Designing a minibinder against a DUF2384 domain-containing protein

The target is a DUF2384 domain-containing protein from Gemmatimonadota.

Target sequence: MARTRSSAATSLRAAERLDSIASVLGSDAAVAEVLGVSRAQPGRWREGQAPDPENRDRIIGLDAVIALLSGFLAESSIPKWLNGVNAYLDNRRPISVLREGRVSDVIAAIEAQKSGGYA

Starting binder sequence: SFPLPTLLTIVRVALKPLIEALRAEKGGPLDEEGKDEVREDAKEYYEENKDEEFAFYDQEKLKREMAKILEKLFEESDKQ

The predicted pose of the binder on its target:
Amino acid sequence: MARTRSSAATSLRAAERLDSIASVLGSDAAVAEVLGVSRAQPGRWREGQAPDPENRDRIIGLDAVIALLSGFLAESSIPKWLNGVNAYLDNRRPISVLREGRVSDVIAAIEAQKSGGYA
Amino acid sequence: SFPLPTLLTIVRVALKPLIEALRAEKGGPLDEEGKDEVREDAKEYYEENKDEEFAFYDQEKLKREMAKILEKLFEESDKQ
């Protein structure tokens, strides 16, 4: 099978995004820390609790950020990038900026870093 | 829900790999049949999300902006 429709047409459903995110970050506890929620919260979402709109947006944004980073970072480097001080974000950590709901700023920083810093 | 420009960036991130995967599969630039395949995949992506995250947006405007993103991605792909 050359390509599957589900792989090409990725759903924005939070539960499906949590699996991908947790695989990269290593655990639900790591996911909770990046999202700024209680450690129990990812489990509740997996069991069927719908995330509120703010956390839904954070999950979707984090998934997109991980996808962009995968284009030029080894998977093991992604958690380090999220926690490292980043000059493209005024020396803030991307995880802190994501927690503020500023997903577009983090995406812009990734794009600038990917293209060699043509800011 | 995201500001519309942020959602559109997320959409571009989701759509660009469809083009790259099909180019790799076909061994070169997409012809119109290949582009139609990607357009169908993009339609499926919209349909799978229209009652979810996309529900918060004007549907006609979102469809127009997604079509623009896809055609621009084809143009960029053709210049490689």

All structures and effects described here are computed predictions, and none has been confirmed by experiment.

Step 1. The double replacement Y45K/E53R changes binder Tyr45, which rests against target Thr10, and binder Glu53, which forms a salt bridge with target Arg56 close to the like-charged Asp57. The pair is predicted to weaken binding greatly, and the starting sequence remains the working design. The variant has no reliable placement on the target. Losing the aromatic ring and setting a positive charge opposite Arg56 are both plausible causes, and their effects cannot be separated.

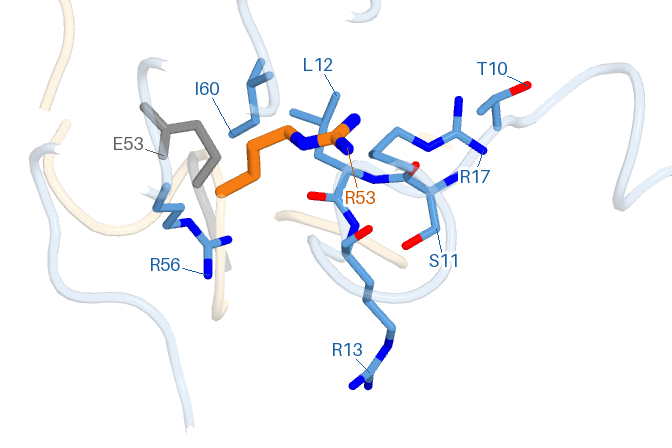
E53R near target Arg56 and Ile60, with the old side chain in gray, the new one in orange and target residues in blue. Here and below, any dashes link polar atoms that lie close in one sampled model; the text counts only contacts that most of the models share.

Step 2. F2Q alters a loop residue near the binder's amino terminus, where Phe2 lies against target Asp57, Ile60 and Val103. The predicted effect is negative, and Phe2 stays. How the variant would dock is uncertain, but a polar amide is probably a poor substitute for a ring that covers nonpolar isoleucine and valine side chains.

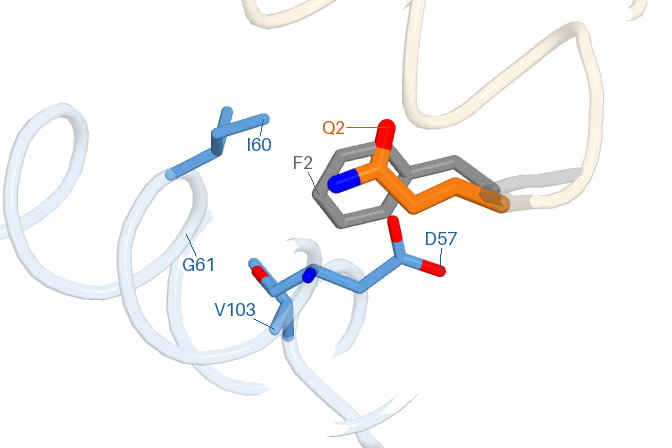
F2Q among target Asp57, Ile60, Gly61 and Val103.

Step 3. In the binder's first helix, R12M replaces an arginine that pairs with target Glu111. This is expected to reduce affinity and is not adopted. Again no dependable arrangement of the complex emerges. Methionine offers a long, flexible chain but no charge, so the missing salt bridge is the likely cost.

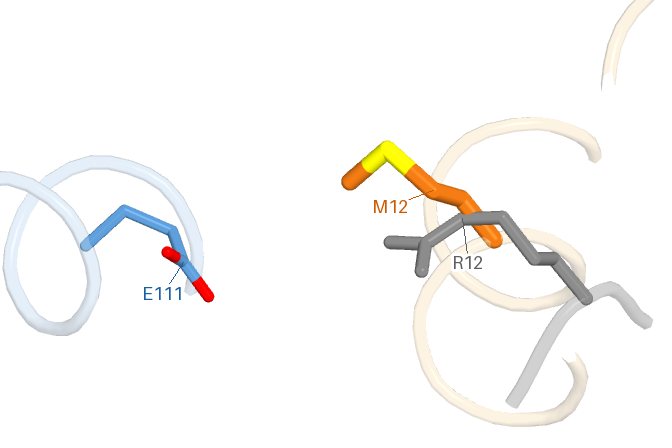
R12M beside target Glu111.

Step 4. I10F puts an aromatic ring on the same helix, where binder Ile10 sits against target Ile60. The predicted effect is strongly negative, so isoleucine is retained. The variant's position on the target is unresolved. Since both side chains are hydrophobic, the difficulty is probably shape: the larger, rigid ring may not fit where the helices meet.

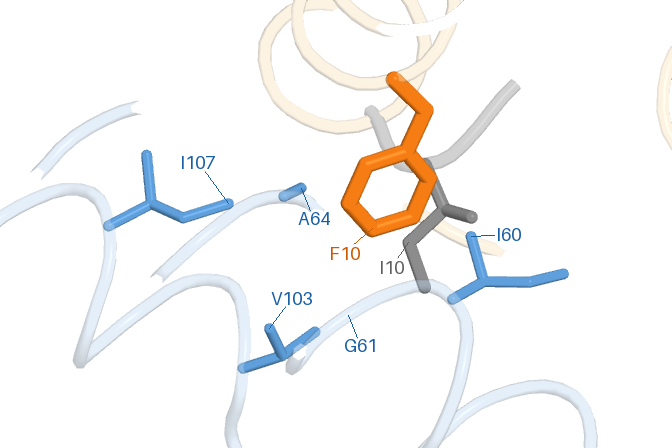
I10F with target Ile60, Ala64, Val103 and Ile107.

Step 5. P17K replaces a proline in the binder's first helix that has no consistent contact with the target. It is predicted to strengthen binding greatly, and the variant becomes the working design. Lys17 forms a salt bridge with target Asp63. Binder Ala14 and Leu18 now settle against target Leu12, while binder Tyr45 leaves target Thr10. The benefit may have two sources: lysine supplies a complementary charge, and removing proline restores a backbone hydrogen-bond donor, which could regularize the helix and seat its neighbors better.

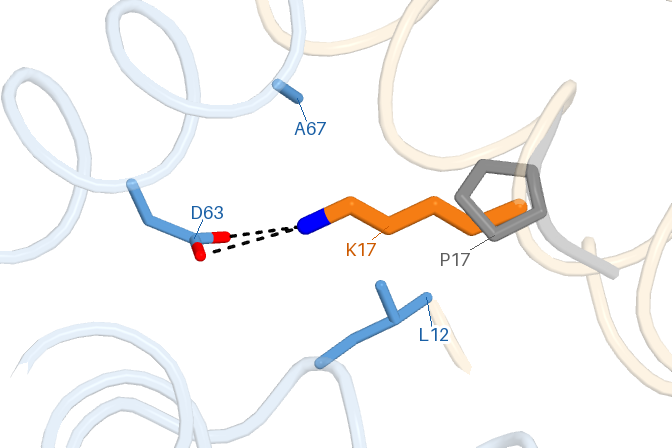
P17K with target Leu12, Asp63 and Ala67.

Step 6. E53P removes the binder loop glutamate that bridges to target Arg56 near Asp57 and, in the working design, also leans on target Ile60. The replacement is expected to reduce affinity and is set aside. Pro53 only grazes target Leu12, and the binder shifts. Its Phe2, Ala14 and Leu18 lose contact with target Val103, Leu12 and Ala8, respectively. Binder Glu25 gains a salt bridge with target Arg5, while binder Arg12 approaches the like-charged target Lys114. Glu53 seems to help hold the binder in register, although proline's backbone constraint may also matter.

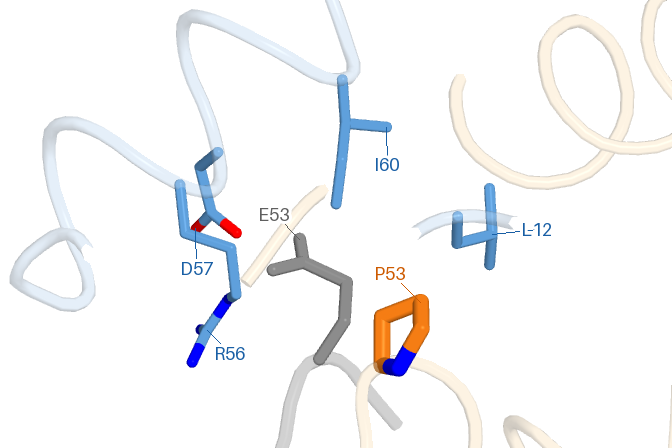
E53P with target Leu12, Arg56, Asp57 and Ile60.

Step 7. Next door in the binder loop, E52G removes another glutamate paired with target Arg56. Predicted binding is essentially unchanged, and the working design keeps Glu52. Glycine makes only marginal contact with the arginine. This salt bridge appears dispensable, perhaps because binder Glu53 still provides a countercharge.

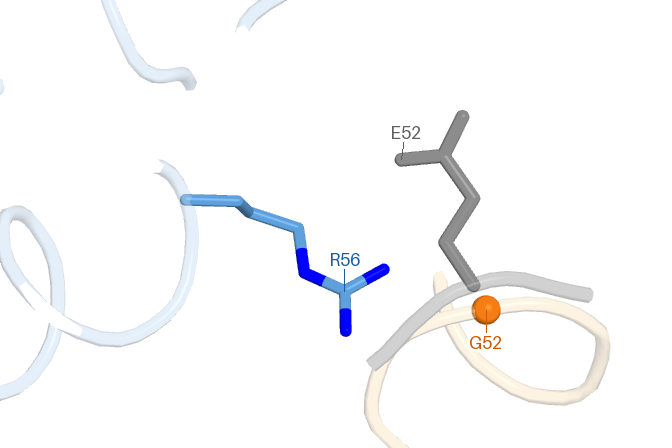
E52G beside target Arg56.

Step 8. D41Q lies in the binder's second helix. Asp41 paired with target Arg5 in the starting complex but now only brushes target Ala8. The replacement is predicted to weaken binding and is dropped. Gln41 lightly touches target Ala8 and Ala9, and binder Thr9 gains contact with target Leu68. However, binder Ser1 loses its backbone hydrogen bond to target Asp57, and binder Glu53 leaves target Ile60. The local contacts explain little, so the cost may lie in these distant adjustments.

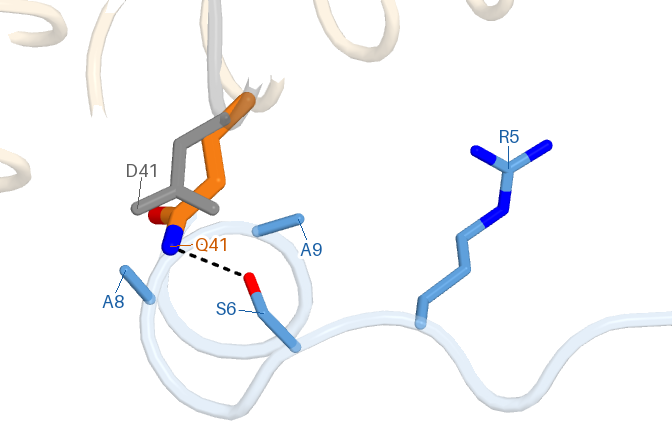
D41Q with target Arg5, Ser6, Ala8 and Ala9.

Step 9. A14I enlarges a small side chain on the binder's first helix that rests on target Leu12. A large reduction in affinity is expected, and Ala14 stays. Ile14 still meets Leu12, while binder Thr9 separates from target Ile107. These contacts hardly account for the size of the effect. One possibility is that a bulky, β-branched, nonpolar group fits poorly in a space bordered by the charged target Arg17.

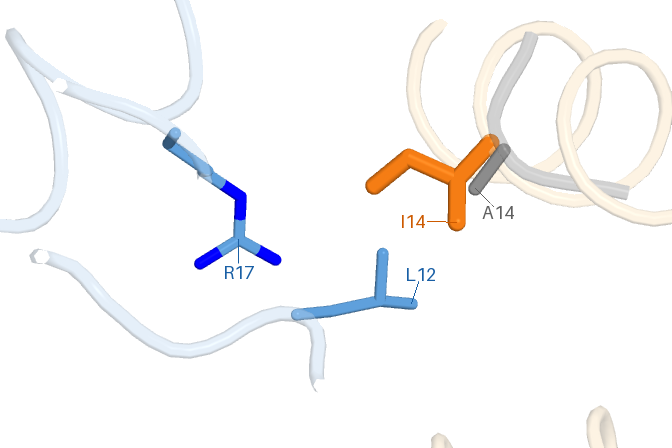
A14I with target Leu12 and Arg17.

Step 10. F56P/K61E changes a binder loop residue and a residue in its third helix, neither of which regularly touches the target. The predicted effect is positive, and both replacements enter the working design. Pro56 and Glu61 also stay clear of the interface, so contacts offer no explanation. A stiffer loop or a more negative overall charge might help, but neither replacement can be credited alone.

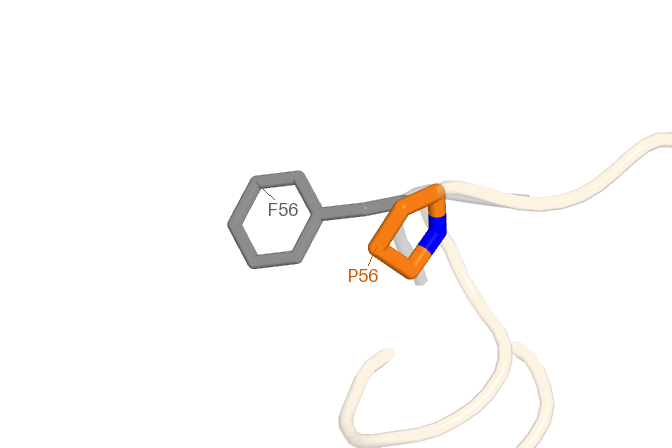
F56P, with no target residue near enough to be drawn.

Step 11. E53P is tried again on this updated background, where binder Glu53 still pairs with target Arg56, lies near Asp57 and contacts Ile60. Here it is predicted to weaken binding severely, and the glutamate is kept. Pro53 rests on target Leu12 and the binder again moves, with its Glu25, Glu37 and Asp41 forming salt bridges to target Arg5. As in step 6, new ion pairs elsewhere apparently cannot make up for losing the hold on Arg56 and Ile60.

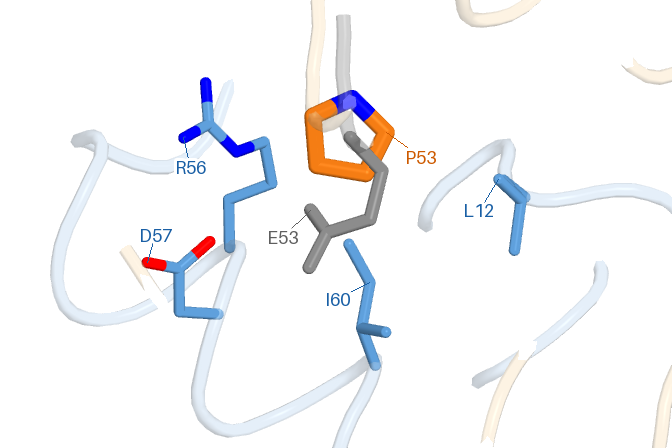
E53P in the updated background, with target Leu12, Arg56, Asp57 and Ile60.

Step 12. A14D introduces a charge at binder Ala14, which at this stage just reaches target Arg17. The replacement is expected to enhance affinity and joins the working design. Asp14 lies against target Leu12 and forms a salt bridge with target Arg17. Binder Phe2 regains contact with target Ile60 and binder Thr6 hydrogen-bonds to target Ser104, while binder Pro3 and Thr9 leave target Ser104 and Ile107, respectively. Like charges also come close: binder Asp14 to target Asp63, and binder Lys17 to target Arg17. These four residues plausibly form a balanced network, each having an opposite charge as a partner. Unlike isoleucine, the short aspartate seems to suit both the space and its polarity.

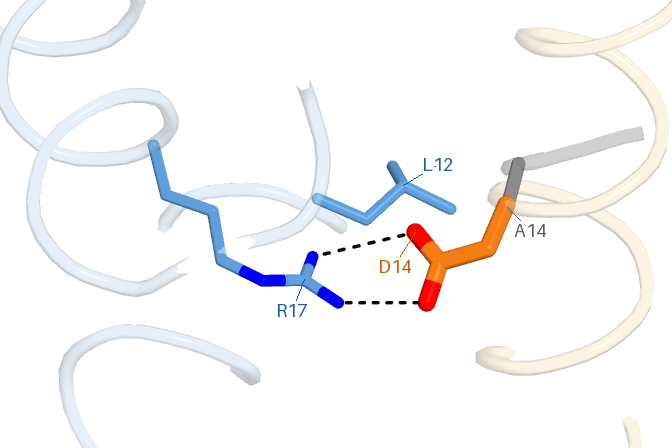
A14D with target Leu12 and Arg17.

Step 13. E44Q neutralizes a glutamate on the binder's second helix that skims target Ala9. The predicted effect is neutral, and the replacement is not carried forward. Gln44 sits more closely against Ala9, while binder Phe2 loses contact with target Ile60. With no salt bridge at stake, the charge here appears to matter little.

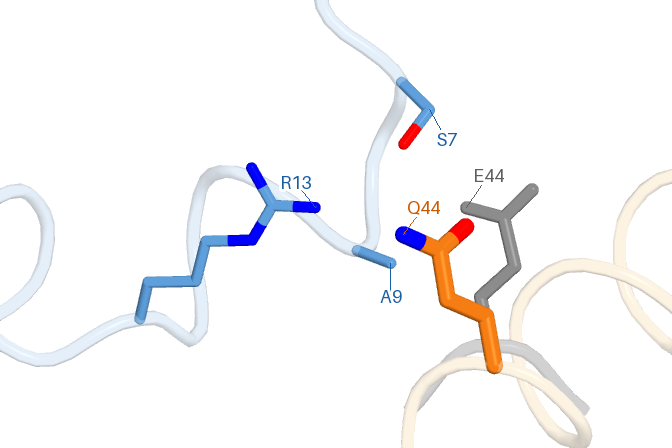
E44Q with target Ser7, Ala9 and Arg13.

Step 14. Y45I exchanges the ring of binder Tyr45, which now lies against target Leu12, for a shorter aliphatic side chain. Binding is predicted to weaken, so tyrosine remains. Ile45 makes only glancing contact with target Ala8, the binder shifts, and its Leu18 also comes away from target Leu12. Hydrophobicity alone seems insufficient: the ring's reach and breadth probably help enclose Leu12. Its loss may also have contributed in step 1.

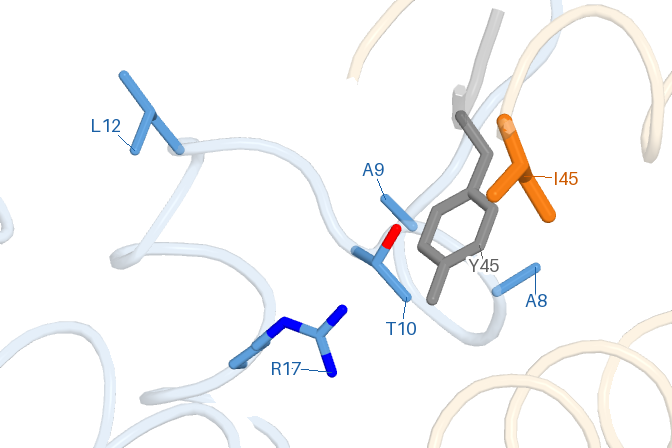
Y45I with target Ala8, Ala9, Thr10, Leu12 and Arg17.

Step 15. L22R places a charge farther along the binder's first helix, where Leu22 has no lasting target contact. No appreciable change in affinity is expected, and the working design stands. Arg22 barely reaches target Ser6, and binder Phe2 again loses contact with target Ile60. The position is probably too peripheral for either side chain to contribute much.

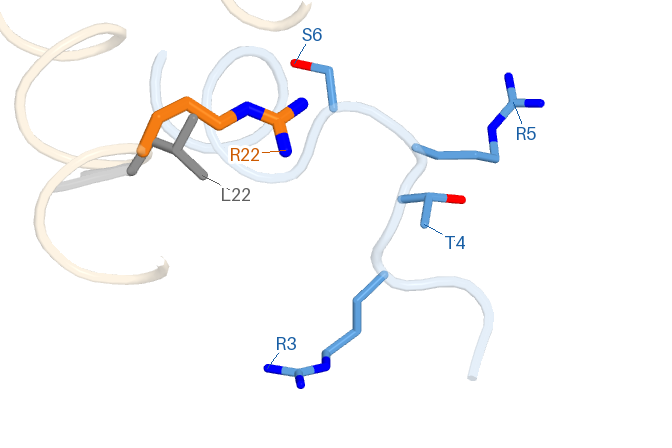
L22R near target Arg3, Thr4, Arg5 and Ser6.

Step 16. S1K/D14E changes binder Ser1, whose backbone hydrogen-bonds to target Asp57, and binder Asp14, which touches target Leu12 and pairs with target Arg17 near Asp63. The predicted effect is strongly negative, and neither replacement is kept. Lys1 only brushes Asp57, without the hydrogen bond. Glu14 preserves the salt bridge and remains near Asp63 but gives up Leu12. Binder Thr9 gains contact with target Leu68 and Ile107, but binder Phe2 leaves target Ile60, Ile10 leaves target Ala64, and Thr6 loses its hydrogen bond to target Ser104. The longer glutamate may displace the helix, though the terminal replacement could equally be responsible.

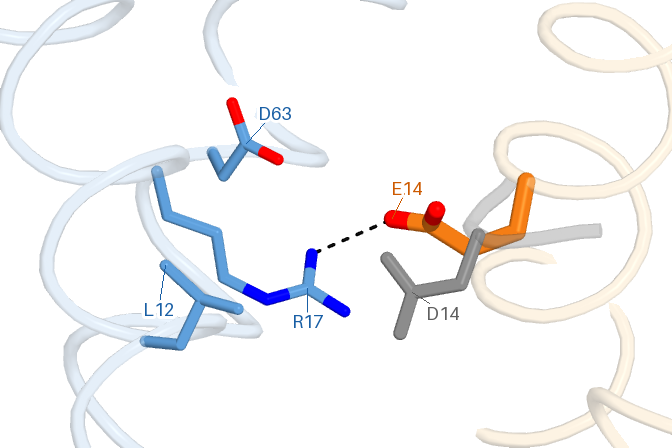
D14E with target Leu12, Arg17 and Asp63.

The best design overall is the one reached in step 12, carrying A14D/P17K/F56P/K61E. Its interface is modelled with confidence, and it is predicted to bind much more strongly than the starting design.

Final binder sequence: SFPLPTLLTIVRVDLKKLIEALRAEKGGPLDEEGKDEVREDAKEYYEENKDEEFAPYDQEELKREMAKILEKLFEESDKQ

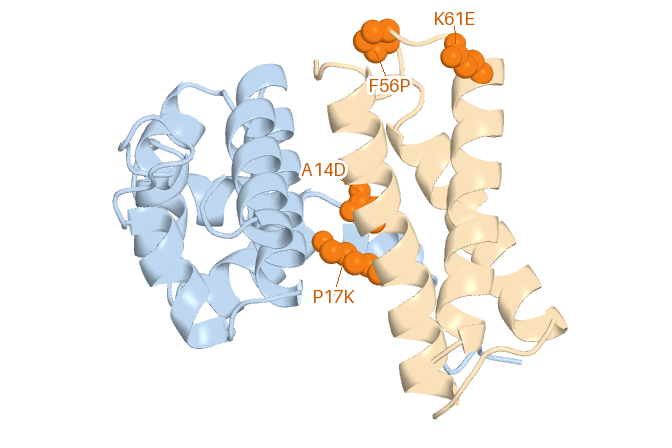
The whole final complex, with the target in pale blue, the binder in pale orange and the side chains that differ from the start as orange spheres.

Against this target, the predictions favor closely fitted nonpolar contacts flanked by complementary charges. Binder Phe2 and Ile10 cover the target surface around Ile60, Val103 and Ala64, with binder Val13 on target Leu68. Position 2 favors an aromatic ring over an amide, whereas position 10 favors isoleucine over a ring. Binder Leu18 and an aromatic Tyr45 enclose target Leu12, and binder Ser1 and Thr6 add hydrogen bonds to target Asp57 and Ser104.

Among charges, the predictions favor lysine in place of the helical proline at binder position 17, facing target Asp63, a short acid at 14 facing target Arg17, and glutamate at 53 facing target Arg56. Binder Arg12 and Asp41 are worth retaining, although their initial salt bridges are not evident in the final model. Pro56 and Glu61 are favored as a pair, away from the interface, while positions 22, 44 and 52 tolerate the replacements tried. The predictions argue against extra hydrophobic bulk at binder positions 10 and 14, loss of the rings at 2 and 45, and proline at 53.